The starting design is a nanobody that sits against a helical patch and its flanking loops near the C-terminus of its target, a DUF4291 domain-containing protein.

Target sequence: MKEQTIRAVYDDDTIIVYQAFNKNIAESAVNNQTFISPPFKKERMTWIKPSFLWMMYRSGWATKENQENILAIKIKRSGFEWAIKNSCLSHFDDSIHVSHDDWRERLQKSPVRIQWDPEKDIFLNPLNYRSIQIGLSGIAVEQYITDWIISIDNITEYCKQIHQLISENKINQATLLLPDEKEYY

Starting nanobody: QVQLVESGGGLVQPGGSLRLSCAASGFTGRILAMGWYRQAPGKQRELVARFRPYGGPKYADSVKGRFTISGDNAKNTVYLQMNSLKPEDTAVYYCNALIRESVEDLSVYDYWGQGTQVTVSS

Computed backbone of the complex, before any changes:
């Protein structure tokens, strides 16, 4: 079983999470320093990820449709920790859940889902430990956009620069530019 | 032509403070990373601190808690605030930057400043 490890850029009060969007949503979010509906869709579950390389894997280094803009979103640690505390696994796990019905009831009541997927190295190869994805819905989305967000930066050009260095086999320079993620406790 | 200019060095007593700055010019692109290395007489150049706009700062263990690196994107300048200085901090401090010279070309290059002397002596 691969180890579940949260790695992030954080300090005492804040943590960085990532999302990828099309241009309309990303520009609105940066200009307003939060997500505004429209174009943001508050009714949909929205997923935040503290892993930069997982975000690069998911978005294909910002090349996939509707994921052409990568946002680095600084949020309050209190919000991140609230999300974890109020979460339910997105899949049934008989080592954790009493029954399938118990899990389904928790899932329906929980405003937050978590999913553990393989972490990625700089070449997007899977590692033997996992990174977390956090799905926010309902009240969690409302708290996210009204209370948790401290700042939003569009980092798409930074992501493209790292990708270019990797493609040129300049791995030391690419590594220098990667976020300094550490274990989150 | 790309230039890195360091300033702010000098002589200071142990326990004192200095603030170094490094200004980059001569390019139309942007700075991807900027930092400080130091070299004492007879020793190899070592990393002191590195600033990245999106990747967070990084420090050598010997300076953590005493030195703070920060940047001013509008001026293409980074600062190293050095507090609680010790005689072992005596060295020539060199600015280093990884720079993308133009917006159209993703090629990047390392540049080095000429160095600024920091002397910590009682």
């Amino acid at each position: 079983m691969k180890e579940q490890t949260i790695r992030a850029v954080y300090d005492d009060d804040t943590i960085i999470v990532y999302q990828a969007f099309n241009k309309n949503i990303a520009e609105s979010a940066v200009n307003n320093q939060t997500f505004i509906s429209p174009p943001f869709k508050k009714e949909r579950m929205t997923w935040i990820k503290p892993s930069f390389l997982w975000m690069m894997y998911r978005s294909g280094w910002a090349t996939k449709e509707n994921q052409e803009n990568i946002l680095a979103i600084k949020i309050k640690r209190s919000g991140f920790e609230w999300a974890i505390k109020n979460s339910c696994l997105s899949h049934f796990d008989d080592s954790i859940h009493v029954s399938h019905d118990d899990w389904r009831e928790r899932l329906q009541k929980s405003p937050v889902r978590i999913q553990w997927d393989p972490e990625k190295d700089i070449f997007l190869n899977p590692l033997n430990y996992r990174s977390i994805q956090i799905g926010l819905s309902g009240i969690a989305v409302e708290q996210y956009i009204t209370d948790w967000i401290i700042s939003i930066d569009n980092i798409t050009e930074y992501c493209k620069q790292i990708h270019q260095l990797i493609s040129e086999n300049k791995i030391n320079q690419a590594t220098l530019l990667l976020p300094d993620e550490k274990e989150y406790y | 032509q790309v230039q890195l200019v360091e300033s702010g060095g000098g002589l200071v007593q142990p326990g004192g403070s200095l603030r170094l700055s490094c200004a980059a010019s001569g390019f139309t692109g942007r700075i991807l990373a900027m930092g400080w290395y130091r070299q004492a007489p007879g020793k190899q150049r070592e990393l002191v601190a590195r600033f990245r706009p999106y990747g967070g700062p990084k420090y050598a263990d010997s300076v953590k808690g005493r030195f703070t690196i920060s940047g001013d994107n509008a001026k293409n300048t980074v600062y190293l605030q050095m507090n609680s200085l010790k005689p072992e901090d005596t060295a020539v401090y060199y600015c280093n930057a990884l720079i993308r010279e133009s917006v159209e070309d993703l090629s990047v290059y390392d540049y080095w400043g000429q160095g600024t002397q920091v002397t910590v002596s009682s």

Every structure and binding effect here is computed rather than measured. Residues are numbered sequentially along each chain, not by an antibody scheme.

In CDR1, L32 rests against target Q161 and L177. In CDR2, R50 touches target L176, R52 and G55 engage the target's L176–D180 stretch, and Y54 lies on target D153, I155 and Y158. CDR3 meets the helices through L98, R100, L106, V108 and D110. Each candidate is made from the parent sequence, the best design so far, and all mutations are in the nanobody.

What does R30→Y + R52→F do? It is predicted to diminish binding. R30 only grazes target E157, but R52 forms a salt bridge with target D180 and hydrogen bonds to the backbone of target L176 and L178. Phenylalanine can do neither, which may explain the loss, though the candidate has no reliable pose and either mutation could contribute.

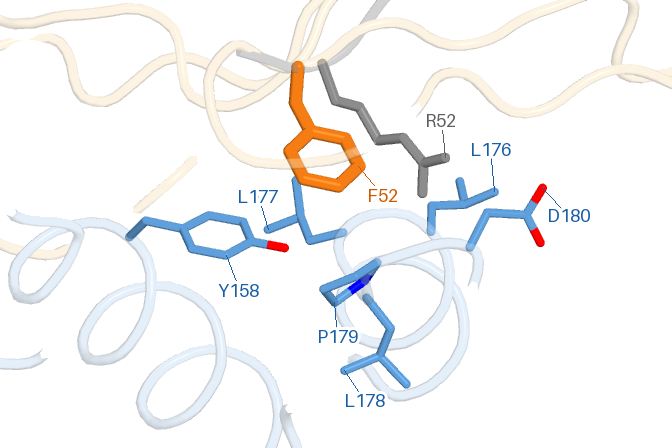
R52→F beside target L176, L178 and D180, with the old side chain gray, the new one orange and target residues blue. These views use one predicted model apiece and draw its polar contacts as dashes; the text follows the consensus of the predictions, so the two can differ.

How does V108→H fare? Predicted binding diminishes. V108 nestles against target Q161 and L165, where a larger, more polar histidine may fit poorly. The model cannot place the new side chain with confidence.

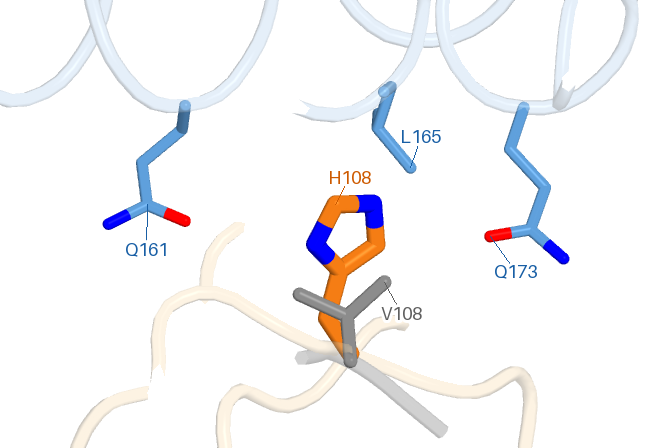
V108→H with target Q161, L165 and Q173.

What follows from exchanging one positive residue for another with R100→K? This is predicted to diminish binding. R100 makes a salt bridge with target E157. Lysine keeps the charge, so arginine's reach or forked tip may matter, although the new pose is uncertain.

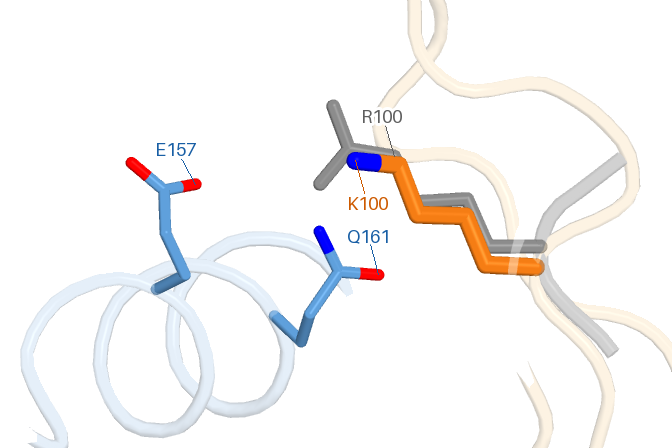
R100→K near target E157 and Q161.

What about R30→T, at the edge of the interface? Modelled binding diminishes, and no dependable pose emerges. The glancing contact between R30 and target E157 does not explain this.

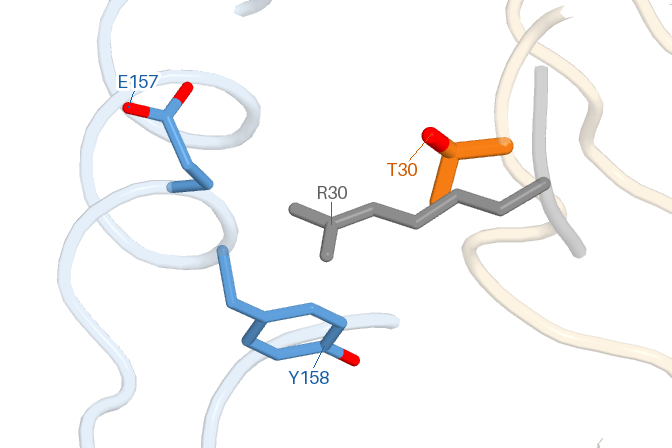
R30→T beside target E157 and Y158.

How does CDR3 respond to L98→I + L106→Q? The pair is predicted to diminish binding. L98 lies against target Q173 and L177, while L106 touches target Q164 and hydrogen bonds through its backbone to target Q161. Altered branching or added polarity could disturb the fit, but the pose is unresolved and the two effects cannot be separated.

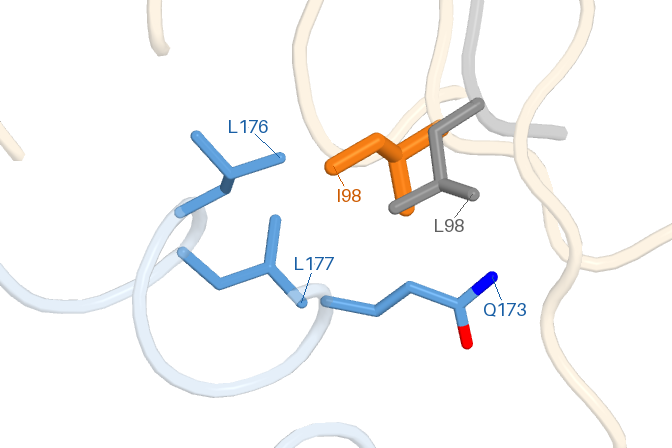
L98→I with target Q173, L176 and L177.

Where does R100→T lead? It diminishes computed binding and leaves the pose in doubt. Short, neutral threonine cannot make the salt bridge to target E157. Together with the lysine result, this suggests that the position depends on arginine's shape as well as its charge.

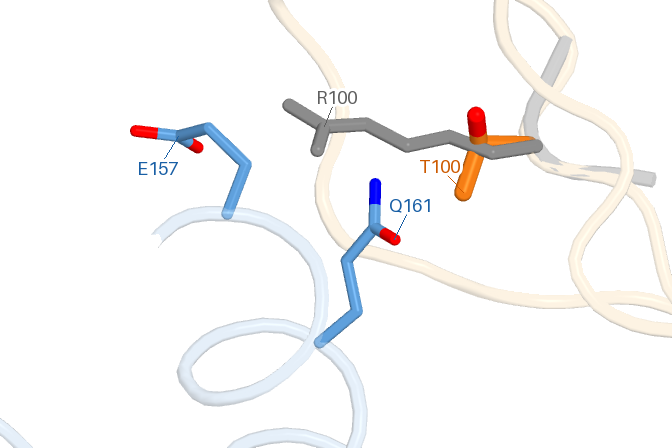
R100→T near target E157 and Q161.

What happens when G55→W swaps the smallest residue for the largest? It is predicted to boost binding greatly. G55 offers a backbone hydrogen bond to target D180. Tryptophan instead settles against target I16, Y18, F52, Y158 and P179, and hydrogen bonds to target Y158 and the backbone of L177. Its ring probably fills a hydrophobic hollow that glycine leaves empty.

Elsewhere, P53 now touches target Y158, K58 forms a salt bridge with target D180, and the backbone of V108 bonds to target K170. This candidate becomes the parent sequence.

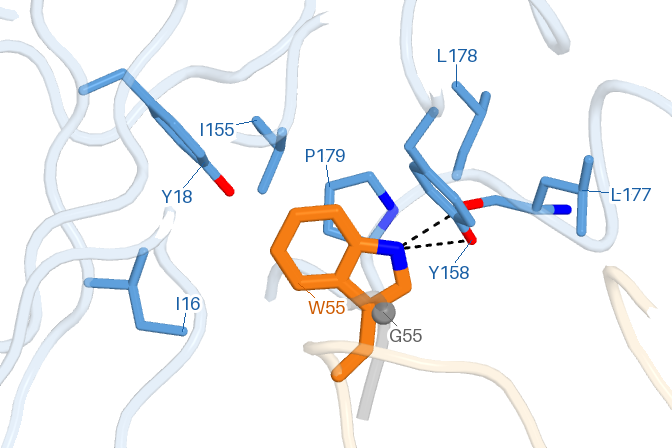
G55→W among target I16, Y18, Y158, L177 and P179.

With W55 in place, what does L32→N do? Predicted binding diminishes, so the parent sequence stays. Asparagine keeps leucine's contact with target L177 and trades packing against target Q161 for a hydrogen bond, while W55 loses touch with target I16. In this setting, the new bond may not repay the lost packing.

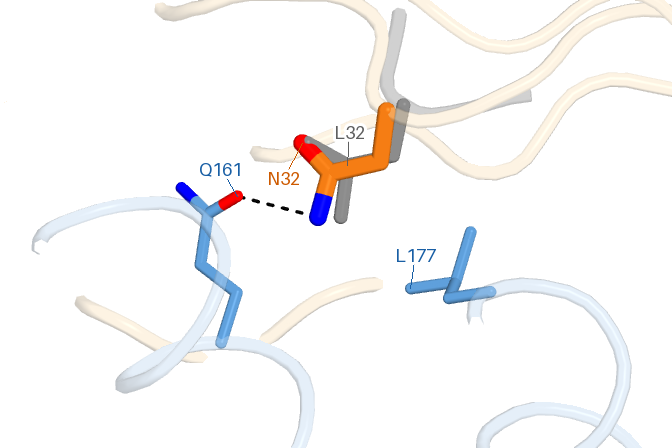
L32→N beside target Q161 and L177.

How does R50→S + P53→R turn out? The pair is predicted to boost binding and is carried forward. In the parent sequence, R50 touches target L176 and makes a salt bridge with target D180; serine keeps only the former contact. R53 gives up proline's contact with target Y158 and finds no steady partner.

Around them, R30 gains a salt bridge with target E157, R52 meets target L176, and W55 reaches target L178. Y54, W55 and K58 lose packing against target D153, I16 and D180, respectively. CDR2 may be settling more comfortably, but neither mutation can be credited alone.

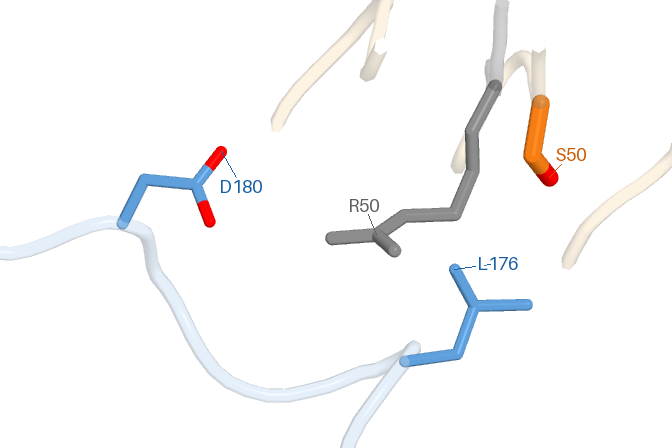
R50→S near target L176 and D180.

What comes of R52→Y + Y54→S? It is predicted to diminish binding sharply, and no trustworthy pose remains. Tyrosine lacks the charged group with which R52 pairs with target D180, and serine lacks the ring that Y54 lays on target I155 and Y158. Either loss, or both, could be responsible.

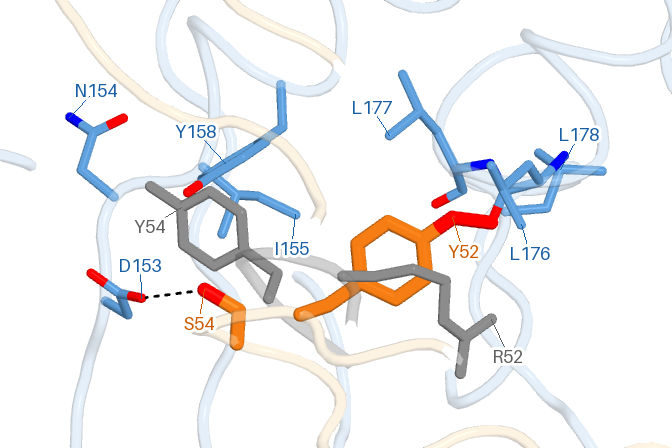
R52→Y + Y54→S with target D153, I155, Y158, L176 and L178.

What is the effect of moving a side-chain branch with L32→I? Predicted binding is essentially unchanged, and the mutation is not kept. Isoleucine retains target Q161 and L177 and adds Y158, while L106 gains contacts with target E157 and Q161. However, W55 loses target L178, and V108 loses target L165 and K170, so the changes may cancel.

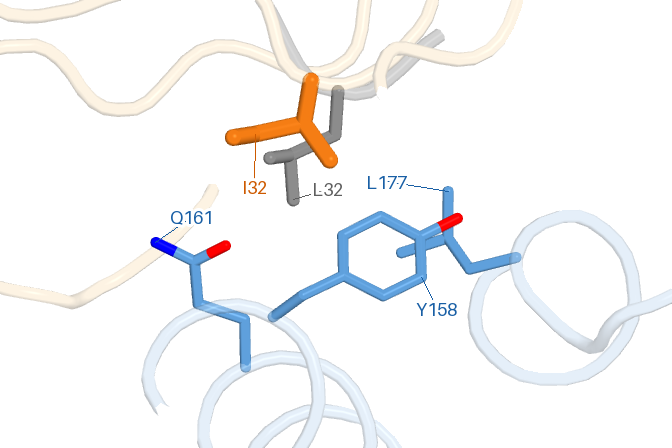
L32→I among target Y158, Q161 and L177.

And Y109→N? Modelled binding holds about level, and the parent sequence stands. Tyrosine only brushes target K170, whereas asparagine hydrogen bonds to it. Y54 regains target D153 as W55 loses target L178. A bond at the rim probably earns little because water competes for the same groups.

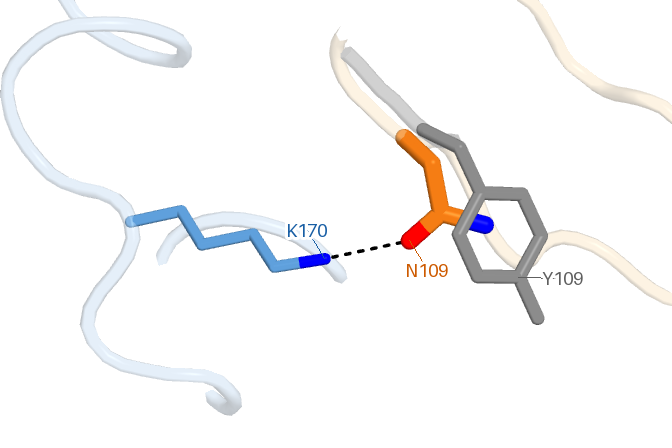
Y109→N beside target K170.

How does S50→L compare? It is predicted to diminish binding. Leucine touches target L176 just as serine does, but R52 loses its packing there and R30 loses its salt bridge to target E157, although W55 gains target F52. The bulkier side chain may crowd R52.

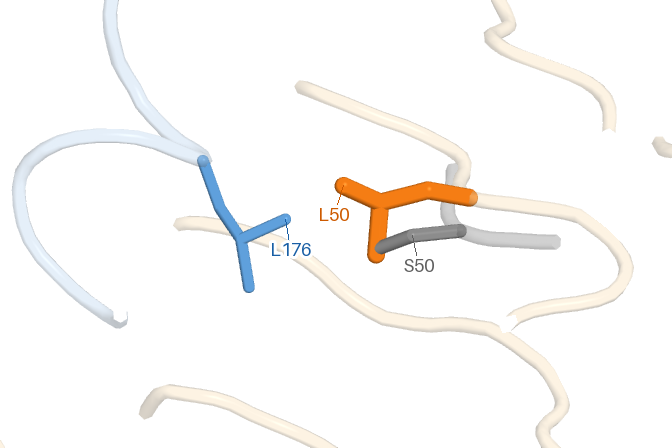
S50→L next to target L176.

What does L32→N do now that the parent sequence carries S50 and R53? Here it is predicted to boost binding, and it is kept. Asparagine again hydrogen bonds to target Q161 and touches L177, but now also reaches target Y158. Y54 regains target D153, and L106 gains packing against target E157 and a backbone bond to target Q161. The links from R30 to target E157 and from V108 to target K170 are lost.

The same mutation thus has opposite predicted effects in two backgrounds. The changes in CDR2 may let asparagine make its bond while still packing well.

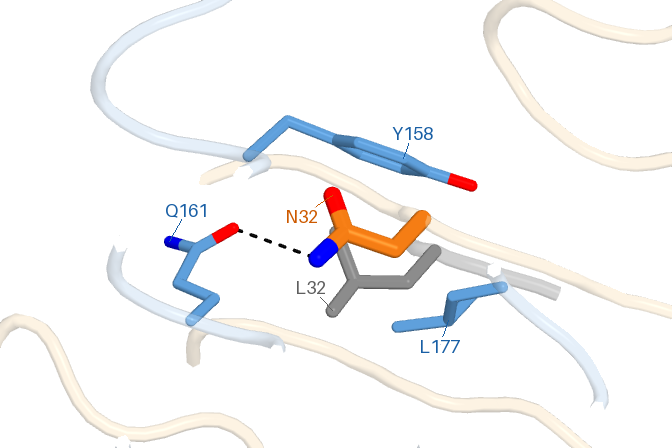
L32→N among target Y158, Q161 and L177.

What if W55→M puts a flexible hydrophobic chain in place of the ring? Computed binding diminishes. Methionine touches target F52, Y158 and P179, but lacks tryptophan's hydrogen bonds and its contacts with target I16, Y18 and L178. R53 picks up target Y158, while L106 loses target E157 and Q161. Hydrophobic character alone seems unable to replace the broad ring.

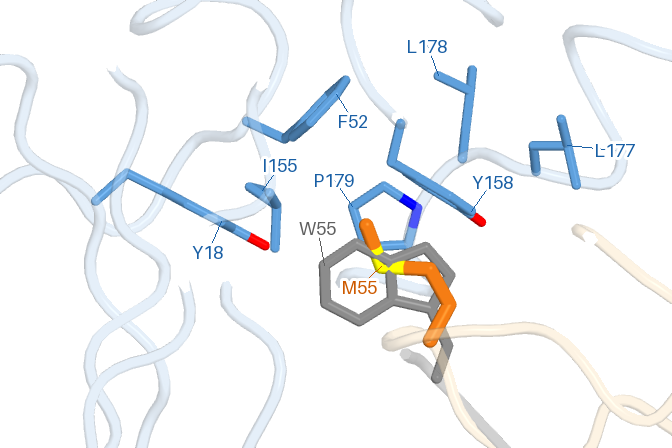
W55→M among target Y18, F52, Y158, L178 and P179.

The best design overall carries L32→N + R50→S + P53→R + G55→W. It has a confidently modelled interface and is predicted to bind far better than the starting design.

Final nanobody: QVQLVESGGGLVQPGGSLRLSCAASGFTGRINAMGWYRQAPGKQRELVASFRRYWGPKYADSVKGRFTISGDNAKNTVYLQMNSLKPEDTAVYYCNALIRESVEDLSVYDYWGQGTQVTVSS

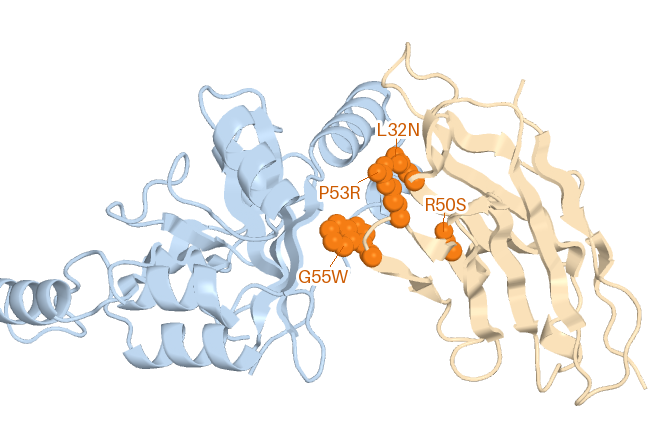
The final complex, with the target pale blue, the nanobody pale orange and the side chains that differ from the start as orange spheres.

Against this target, the predictions favor an interface built around CDR2. Tryptophan at binder position 55 brings the largest gain, covering target I16, Y18, Y158, L178 and P179 while also hydrogen bonding. Beside it, positively charged R52 and K58 pair with target D180, and aromatic Y54 lies on target I155 and Y158. A small serine at position 50 is favored in combination with R53, and in that background asparagine at position 32 suits target Q161.

In CDR3, the predictions favor keeping arginine at position 100 opposite target E157, with aliphatic L98, L106 and V108 against the helices. They disfavor leucine at 50, glycine or methionine at 55, lysine or threonine at 100, histidine at 108 and threonine at 30. Replacing R52, Y54, L98 or L106 also looks costly, though that evidence comes only from paired mutations.